Reshaping an antibody against a Labedella stress protein

How can an antibody grip a surface where charged side chains and exposed backbone lie beside greasy patches? Polar groups that lose their water need new partners, while nonpolar ones need a close fit. The target posing this problem is an Asp23/Gls24 family envelope stress response protein from Labedella.

Target sequence: MSPTERPSDRHDAVLAHALDSAASAADGGLDAVVAAGQAAVVGEPHVELVRLTTVDGDTGGPLDSGHSGSVRVTIAATVDGVEGSASRTFYVA

Starting antibody variable domains: VH: QVQLVESGGGVVRPGRSLRLSCAASGFTFSLNGMNWVRQAPGKGLEWVAYISYKGITTYYRDSVKGRFTISRDDSKNTLYLQMNSLRTEDTAVYYCARDNMIRTGHSSLTPVIDVWGLGTTVTVSS VL: DIVMTQSPLSLSVTPGEPASISCRSSQSLEFDPGGKFLDWYLQKPGHSPQLLIYLASNRFSGVPDRFSGSGSGTEYTLKISRVEAEDVGVYYCMQSLQYPLTFGQGTKLEIK

This is the structural model for those sequences.
Amino acid sequence: MSPTERPSDRHDAVLAHALDSAASAADGGLDAVVAAGQAAVVGEPHVELVRLTTVDGDTGGPLDSGHSGSVRVTIAATVDGVEGSASRTFYVA
Amino acid sequence: QVQLVESGGGVVRPGRSLRLSCAASGFTFSLNGMNWVRQAPGKGLEWVAYISYKGITTYYRDSVKGRFTISRDDSKNTLYLQMNSLRTEDTAVYYCARDNMIRTGHSSLTPVIDVWGLGTTVTVSS
Amino acid sequence: DIVMTQSPLSLSVTPGEPASISCRSSQSLEFDPGGKFLDWYLQKPGHSPQLLIYLASNRFSGVPDRFSGSGSGTEYTLKISRVEAEDVGVYYCMQSLQYPLTFGQGTKLEIK
């Protein structure tokens, strides 16, 4: 699923908001990123989190507990029962 | 202690209906998706249906679609399976199972079926 | 539908010896990102199934460390390093990549 950057429909807007929230928490580390992304999705009416994944933004591989650097976050969610996903890469301290 | 207890099974003739219930306790029911999985006598496990934690999304195996309806009542911590137009091939033990969002590794959230109920038996015979 | 095929379908093991159960899928269970969407369950005689291993290699809480899972792509393995009497039952693999969720046929483990 290609990332969506346009807030032109509700599904794109919901995923973009959740990724914005995750990215805004980056200074708090991976736990904060995951918590913020999850909270943004859970708080939306008619939206359900399917999965949230994090990988090394450079290698695509698994992260370790102390990772600091590029992270690719992918959020899969349904909006009114229709599934979609989006990704964003950003730096996590 | 997480516990799932099914009820409502029985013996019925083909074409009839049954409603199964699954009473949940020991966890926050409204934060978890739920599944029904069945097992015919002497056979393996067969997934039947899923309902998401807010109840917005449902999926069914093809052989039950249009006949079975999964639903939930979060105020009663109860999962349901309405089974209409029952067939002999629906004969099985029916389990409810929790679909839990588990933190995997350090940083990912992934749904996993982690807890199963005790099962309730449905027999459909002429 | 993703077809899951287990081998062997039954296994007779002397206590203390290792056991190995294989699971093959009709398509890759890897999804980038997210992992290897293969779980293992044990159904002991007279009981409901219980989770052993999730996402190919993660032991569920309370599962003894003699159980381990591995694999990639379409081929996955559950290993028991030293079989004990309490390990008797039927082992199932399940793919969690896509709906409908599908199980292998089961592998019955017995003590010799």
């Amino acid at each position: 699923m290609s990332p969506t950057e346009r807030p032109s429909d509700r599904h794109d807007a919901v995923l973009a908001h959740a990724l914005d929230s995750a990215a805004s928490a980056a200074d708090g580390g991976l736990d904060a990123v995951v918590a913020a992304g999850q909270a943004a999705v859970v708080g939306e009416p008619h939206v359900e989190l399917v999965r949230l994944t994090t990988v090394d933004g450079d290698t695509g591989g698994p992260l370790d507990s102390g990772h600091s650097g590029s992270v690719r976050v992918t959020i899969a969610a349904t909006v009114d029962g229709v599934e979609g996903s989006a990704s964003r890469t950003f730096y996590v301290a | 202690q997480v516990q799932l207890v099914e009820s409502g099974g029985g013996v019925v003739r083909p074409g009839r209906s049954l409603r199964l219930s699954c009473a949940a306790s020991g966890f926050t029911f409204s934060l978890n998706g739920m599944n029904w999985v069945r097992q015919a006598p002497g056979k393996g496990l067969e997934w039947v249906a899923y309902i998401s934690y807010k109840g917005i999304t449902t999926y069914y195996r093809d052989s039950v679609k249009g006949r079975f309806t999964i639903s939930r009542d979060d105020s009663k911590n109860t999962l349901y399976l309405q089974m209409n137009s029952l067939r002999t091939e629906d004969t099985a033990v029916y389990y409810c199972a929790r679909d839990n969002m588990i933190r995997t590794g350090h940083s990912s959230l992934t749904p996993v079926i982690d807890v199963w109920g005790l099962g309730t038996t449905v027999t459909v015979s002429s | 539908d993703i077809v899951m095929t287990q081998s062997p379908l039954s296994l007779s093991v002397t206590p203390g010896e290792p056991a190995s159960i294989s699971c093959r899928s009709s398509q890759s269970l890897e999804f980038d990102p997210g992992g290897k969407f293969l779980d293992w369950y044990l159904q002991k005689p007279g009981h409901s199934p219980q989770l052993l291993i999730y996402l190919a290699s993660n032991r569920f809480s309370g599962v003894p460390d003699r159980f381990s899972g591995s694999g990639s792509g379409t081929e996955y393995t559950l290993k028991i390093s030293r079989v004990e009497a309490e390990d008797v039952g039927v082992y199932y693999c399940m793919q969690s990549l896509q709906y409908p969720l599908t199980f292998g046929q089961g592998t019955k483990l017995e003590i010799k």

All structures here are modelled, so every binding effect is a prediction, not a measurement. H: and L: mark the antibody's heavy and light chains, each numbered sequentially, and unprefixed residues belong to the target. Each round starts from the working design, the best so far, and only changes from improving rounds are kept.

Round 1. H:Ser52, in the second heavy-chain loop, hydrogen-bonds to Glu48. What does H:Ser52→Gly do?

Result: Predicted binding is improved, and glycine stays. It hardly contacts Glu48, but neighbouring H:Tyr53 gains a backbone hydrogen bond to that residue and rests against Leu49. Removing the side chain probably lets the loop settle more closely.

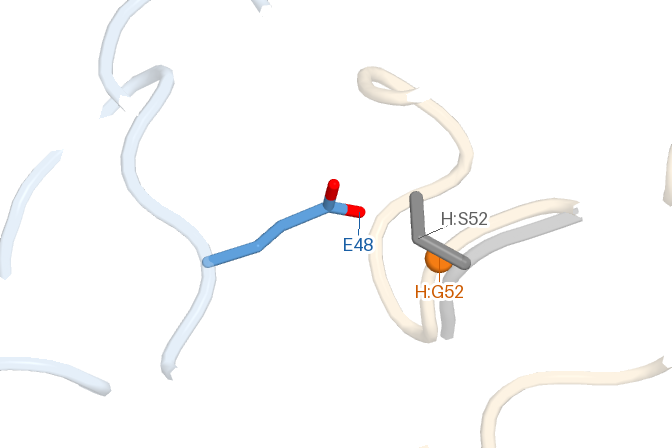
H:Ser52→Gly is shown beside Glu48, with the old side chain gray, the new orange and the target blue. These views use one predicted model apiece and draw its polar contacts as dashes; the text follows the consensus of the predictions, so the two can differ.

Round 2. H:Ser108, in the third heavy-chain loop, hydrogen-bonds to the Thr54 backbone. How does H:Ser108→Ile fare?

Result: Predicted binding is reduced. Isoleucine meets Thr53, but its side chain cannot hydrogen-bond, and H:Ser107 also loses a bond to Thr54. In this setting, the packing apparently cannot repay those losses.

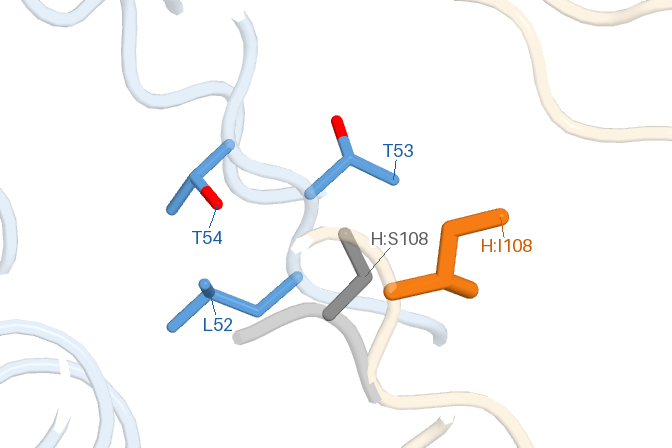
H:Ser108→Ile appears with Leu52, Thr53 and Thr54.

Round 3. H:Gly52 grazes Glu48, and H:Arg103 forms a salt bridge with Asp31. What follows from H:Gly52→Tyr with H:Arg103→Tyr?

Result: A large predicted loss. H:Tyr52 contacts Glu48, Val50 and Thr78, but two backbone bonds to Glu48 disappear, as does the salt bridge. Crowding and lost charge pairing may both contribute.

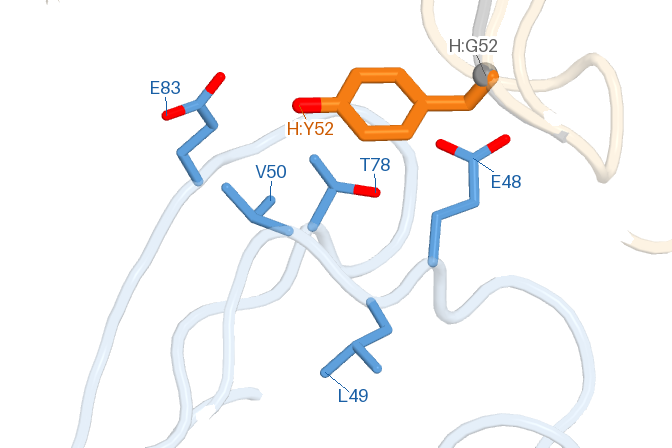
H:Gly52→Tyr is shown with Glu48, Val50 and Thr78.

Round 4. H:Met101 touches Leu49, and L:Gly34 skims Thr53. H:Leu109 nestles against Val34, Gln38 and Leu52, pairing backbones with the last. What about H:Met101→Arg, H:Leu109→Thr and L:Gly34→Pro?

Result: Predicted binding is sharply reduced. Threonine trades leucine's contacts for Thr53, and proline reaches Gly60. Arginine bonds to the Val50 backbone but sits near Arg51, suggesting repulsion on top of lost packing.

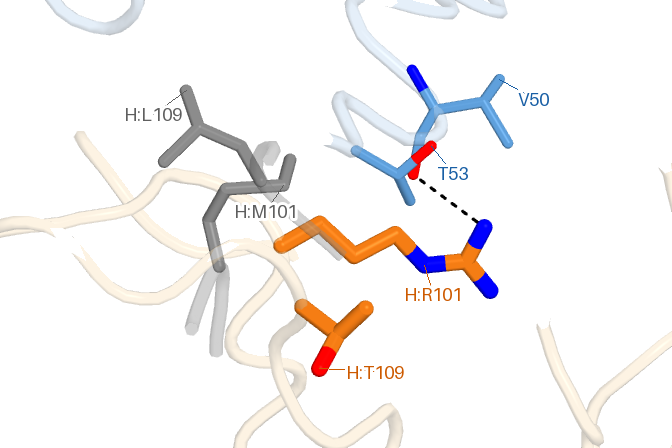
H:Leu109→Thr and H:Met101→Arg appear near Val50 and Thr53, with the old binder overlaid on the new pose.

Round 5. H:Ser107 hydrogen-bonds to Thr54, and L:Phe37 lies against Arg51. What happens with H:Ser107→Gly and L:Phe37→Leu?

Result: Predicted binding is unchanged. Glycine makes only glancing contact, while leucine still meets Arg51. New hydrogen bonds from H:His106 to Thr54 and H:Thr110 to Arg51 may compensate.

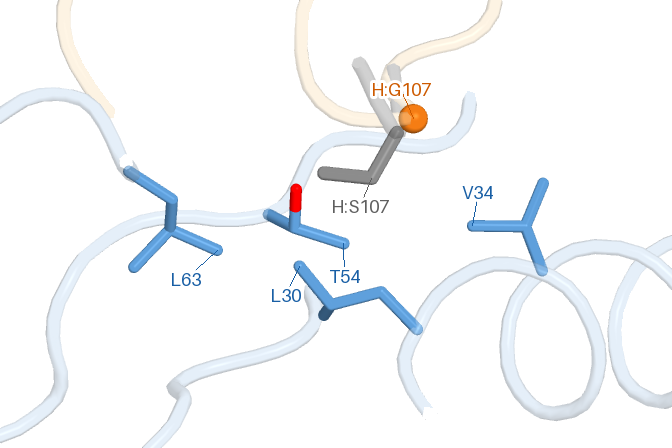
H:Ser107→Gly is drawn with Leu30, Val34 and Thr54.

Round 6. H:Leu31, in the first heavy-chain loop, has no consistent target contact. Does H:Leu31→Lys matter?

Result: Predicted binding is unchanged. Lysine finds no lasting partner either, presumably because this position lies outside the interface.

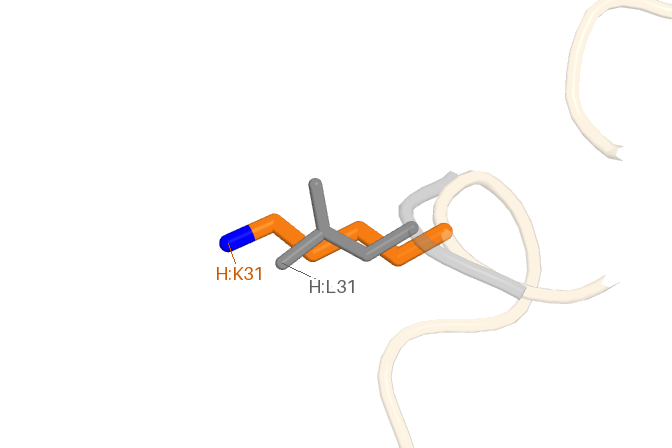
H:Leu31→Lys has no target residue near enough to draw.

Round 7. H:Lys54 hydrogen-bonds to the backbones of Val42, Glu44 and Val47, while H:Leu109 fits against Val34, Gln38 and Leu52. How do H:Lys54→Met and H:Leu109→Asp fare?

Result: The predicted loss is large, and the complex cannot be placed reliably. Either change could be responsible, since methionine lacks lysine's hydrogen-bonding tip and aspartate brings charge to a mostly nonpolar patch.

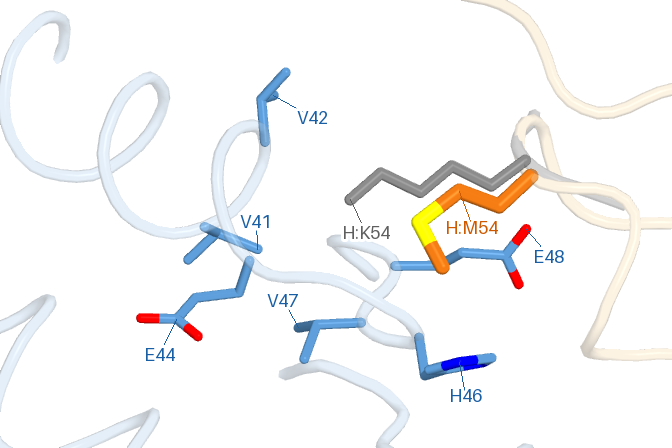
H:Lys54→Met is overlaid on the earlier pose beside Val42, Glu44 and Val47.

Round 8. H:Thr57 hydrogen-bonds to Glu48 and Thr78. What does H:Thr57→Glu do?

Result: It is predicted to diminish binding greatly. No dependable pose emerges, but replacing a hydroxyl partner of Glu48 with another negative charge plausibly causes repulsion.

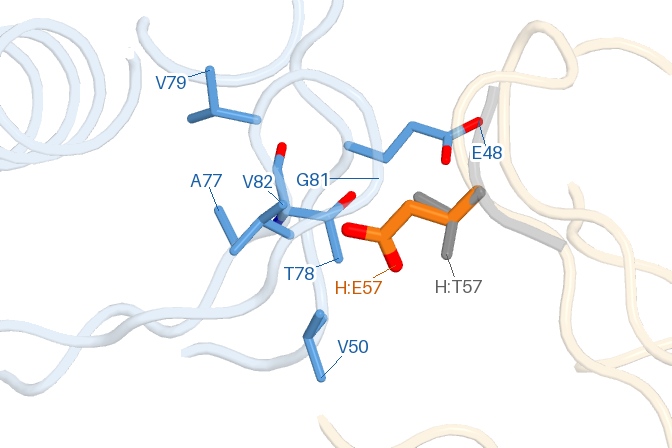
H:Thr57→Glu is overlaid on the earlier pose near Glu48 and Thr78.

Round 9. The H:Gly55 backbone bonds to Glu48, and H:Pro111 brushes Val50 and Arg51. What comes of H:Gly55→Arg with H:Pro111→Asn?

Result: Predicted binding is reduced. Arginine keeps the bond and asparagine adds one to the Val50 backbone, yet the second loop loses packing against Val42, Leu49 and Gly81. Glycine and proline may help shape their loops.

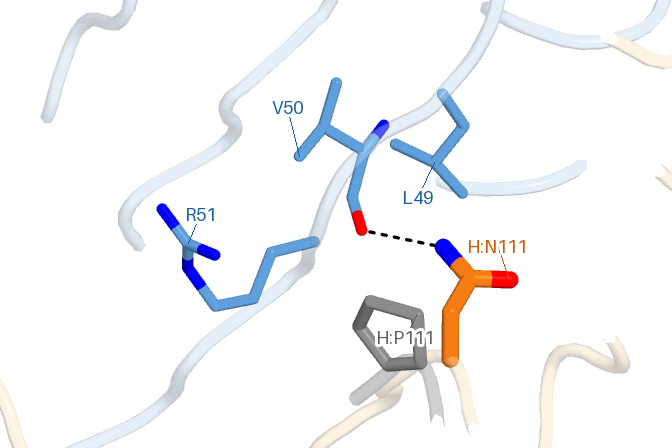
H:Pro111→Asn appears with Leu49, Val50 and Arg51.

Round 10. H:Gly52 skims Glu48, and H:Leu109 contacts Val34, Gln38 and Leu52. What about H:Gly52→Arg with H:Leu109→Ile?

Result: A large predicted loss. Arginine touches Glu48 without a salt bridge, and H:Tyr53 loses its backbone bond there. Isoleucine keeps the backbone pairing with Leu52 but not the packing. Both may be poor fits in shape.

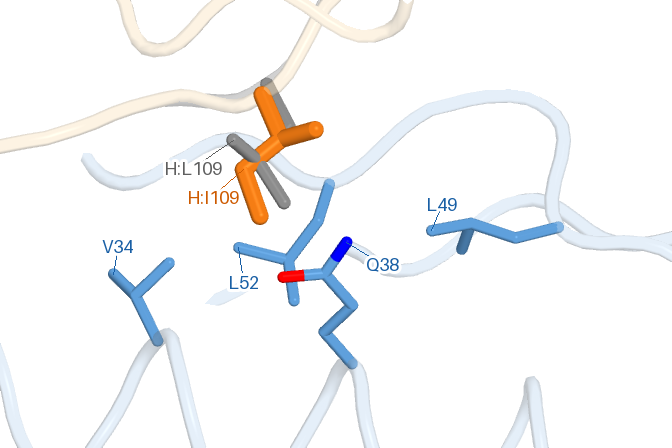
H:Leu109→Ile is shown among Val34, Gln38 and Leu52.

Round 11. H:Tyr53 holds Glu48 and Leu49, H:Ile56 touches His46, Glu48 and Asp80, and H:His106 meets Asp64 and Ser65. How do H:Tyr53→Arg, H:Ile56→Leu and H:His106→Thr fare?

Result: Predicted binding is greatly reduced. Arginine makes only faint contacts, leucine misses Asp80, and threonine lacks histidine's bond to the Ser65 backbone. Losing tyrosine's packing and bonds is one likely cause, though it is not isolated.

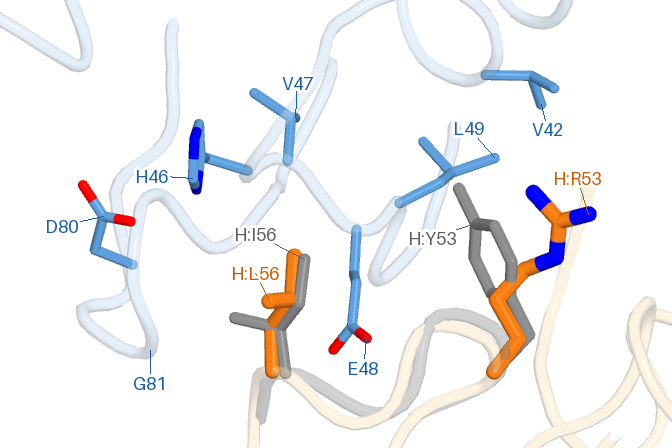
H:Ile56→Leu and H:Tyr53→Arg appear with His46, Glu48, Leu49 and Asp80.

Round 12. H:Lys54 bonds to three target backbone groups, H:His106 to Ser65, and H:Ser107 to Thr54. What follows from H:Lys54→Tyr, H:His106→Thr and H:Ser107→Ala?

Result: The combination is predicted to diminish binding sharply. Threonine bonds to Leu63 and alanine's backbone to Thr54, but tyrosine merely leans on Glu44, Pro45 and His46. As in round 7, losing lysine's bonds is a plausible cause.

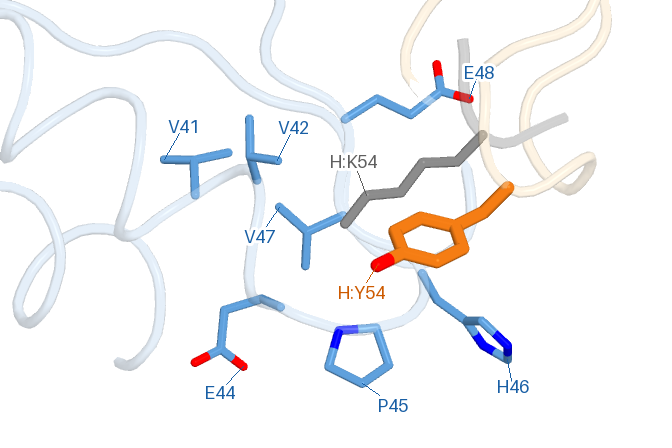
H:Lys54→Tyr is drawn with Val42, Glu44, Pro45, His46 and Val47.

Round 13. H:Ser107 bonds to Thr54, while H:Gly105 and L:Gly35 lack stable target contacts. What happens with H:Gly105→Glu, H:Ser107→Met and L:Gly35→Leu?

Result: A predicted gain, and all three are kept. Methionine reaches Leu30, Asp31, Val34, Asp64 and Ser65 while its backbone bonds to Thr54. Leucine meets Thr53, and glutamate brushes the loop around Asp64. Covering more nonpolar surface probably helps, though no single change can take the credit.

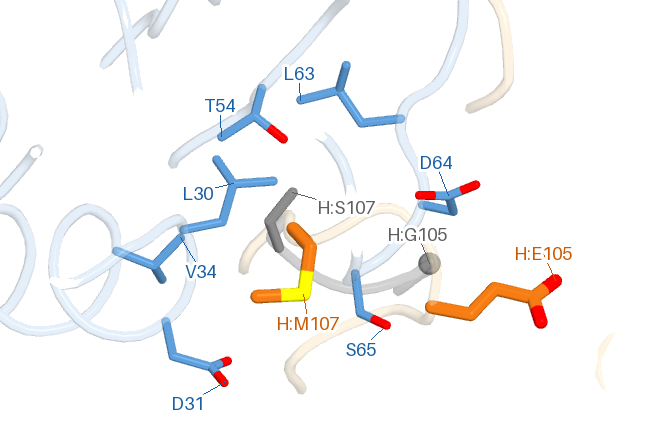
H:Ser107→Met and H:Gly105→Glu appear with Leu30, Val34, Thr54 and Asp64.

Round 14. H:Ser108 now touches Thr53 as well as bonding to Thr54, and L:Phe37 rests on Arg51. What do H:Ser108→Ile and L:Phe37→Leu do here?

Result: They are predicted to boost binding, and both join the working design. Each keeps its packing partner, and H:Thr110 gains packing and a hydrogen bond with Arg51. The contrast with round 2 suggests that isoleucine's value depends on its surroundings, perhaps H:Met107 or L:Leu37.

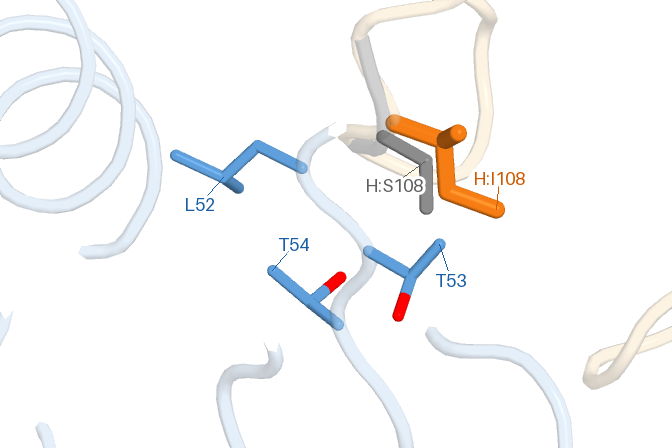
H:Ser108→Ile is shown beside Leu52, Thr53 and Thr54.

Round 15. H:Ile56 touches His46, Glu48 and Asp80, H:Met107 covers Leu30, Asp31 and Val34, and H:Ile113 has no regular partner. What about H:Ile56→Val, H:Met107→Gly and H:Ile113→Val?

Result: Predicted binding is reduced. Neither valine alters its position's contacts, whereas glycine retains only the backbone bond to Thr54. Lost methionine packing is the likeliest explanation.

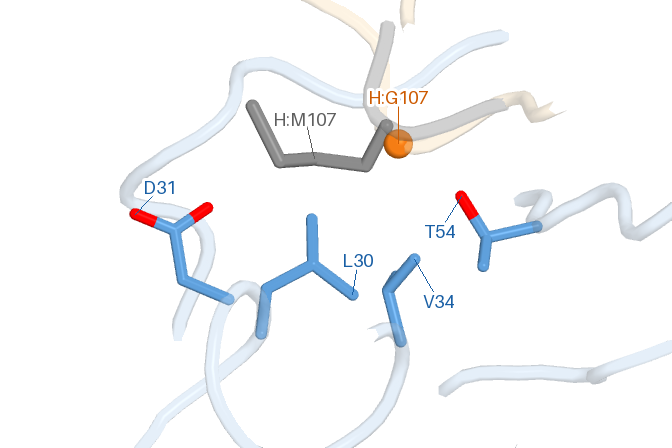
H:Met107→Gly appears with Leu30, Asp31, Val34 and Thr54.

Round 16. L:Asp32, in the first light-chain loop, grazes Thr53 and Val55. How does L:Asp32→Tyr fare?

Result: Predicted binding is unchanged. Tyrosine settles on Arg51 and Thr53, but L:Phe31 loses those same contacts, suggesting an even trade.

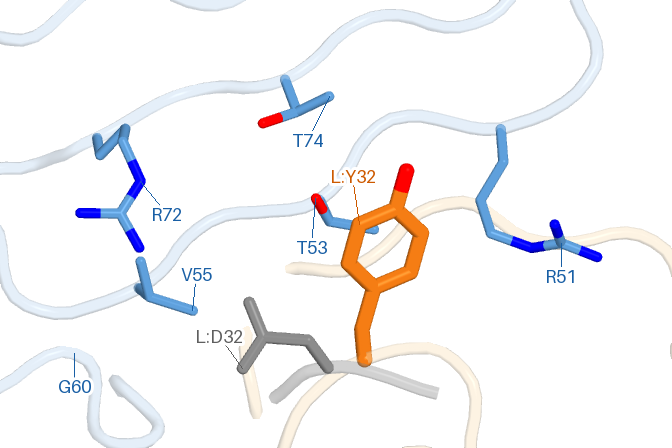
L:Asp32→Tyr is drawn near Arg51, Thr53 and Val55.

Round 17. H:Leu109 sits against Val34, Gln38 and Leu52. What does H:Leu109→Tyr do?

Result: A predicted loss. Tyrosine keeps the same partners and backbone pairing, so the contacts do not explain it. The larger ring may fit less comfortably.

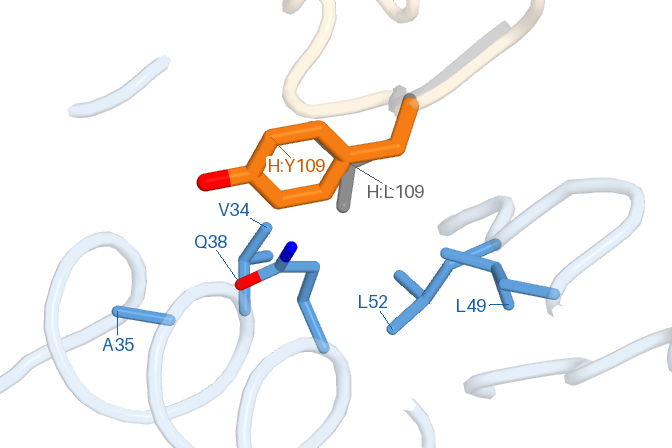
H:Leu109→Tyr appears among Val34, Gln38 and Leu52.

Round 18. H:Gly52 grazes Glu48, H:Ile108 touches Thr53, and L:Pro33 skims Val55 and the loop around Gly60. What comes of H:Gly52→Lys, H:Ile108→Thr and L:Pro33→Met?

Result: Predicted binding is reduced. Threonine retains Thr53, methionine meets Gly60, and lysine contacts Glu48, Leu49 and Val50. H:Tyr53 again loses its backbone bond to Glu48, which points to crowding by H:Lys52 without proving it.

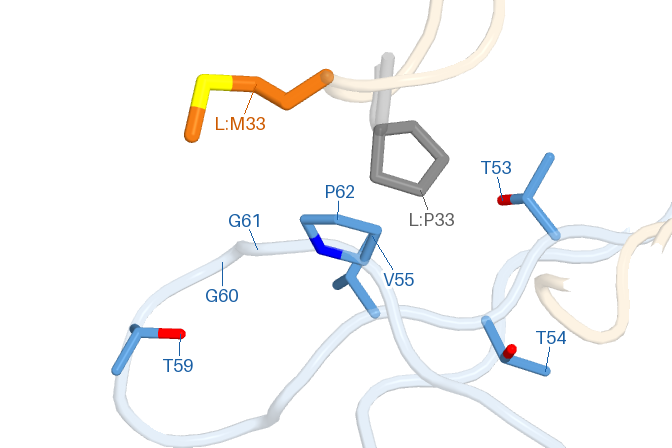
L:Pro33→Met is shown with Val55, Gly60 and Pro62.

The best design is the one from round 14, with a large predicted gain over the start and a confidently modelled interface. It carries H:Ser52→Gly, H:Gly105→Glu, H:Ser107→Met, H:Ser108→Ile, L:Gly35→Leu and L:Phe37→Leu.

Final sequences: VH: QVQLVESGGGVVRPGRSLRLSCAASGFTFSLNGMNWVRQAPGKGLEWVAYIGYKGITTYYRDSVKGRFTISRDDSKNTLYLQMNSLRTEDTAVYYCARDNMIRTEHMILTPVIDVWGLGTTVTVSS VL: DIVMTQSPLSLSVTPGEPASISCRSSQSLEFDPGLKLLDWYLQKPGHSPQLLIYLASNRFSGVPDRFSGSGSGTEYTLKISRVEAEDVGVYYCMQSLQYPLTFGQGTKLEIK

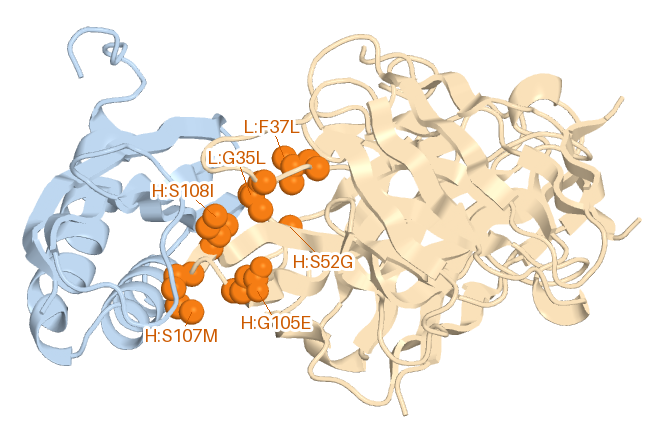
The final complex shows the target in pale blue, the antibody in pale orange and changed side chains as orange spheres.

The predictions favor a binder that surrounds Glu48 with hydrogen bonds, largely from the backbone running from H:Tyr53 to H:Thr57. That grip appears to suit a tiny H:Gly52, an aromatic H:Tyr53, the amine of H:Lys54 for exposed target backbone, a nonpolar H:Ile56 and the hydroxyl of H:Thr57.

They also favor a second, greasier grip, with flexible H:Met107 against Leu30 and Val34, and H:Leu109 fitted among Val34, Gln38 and Leu52. Beside it, H:Arg103 pairs with Asp31, H:Ile108 covers Thr53, and H:Thr110, L:Phe31 and L:Leu37 attend to Arg51.

Single changes argue against an acid in place of H:Thr57 or a large ring in place of H:Leu109. Combined changes warn, less directly, against enlarging H:Gly52, replacing H:Lys54, making H:Leu109 polar or putting positive charge beside Arg51. Added contacts seem most useful when they leave the network around Glu48 intact.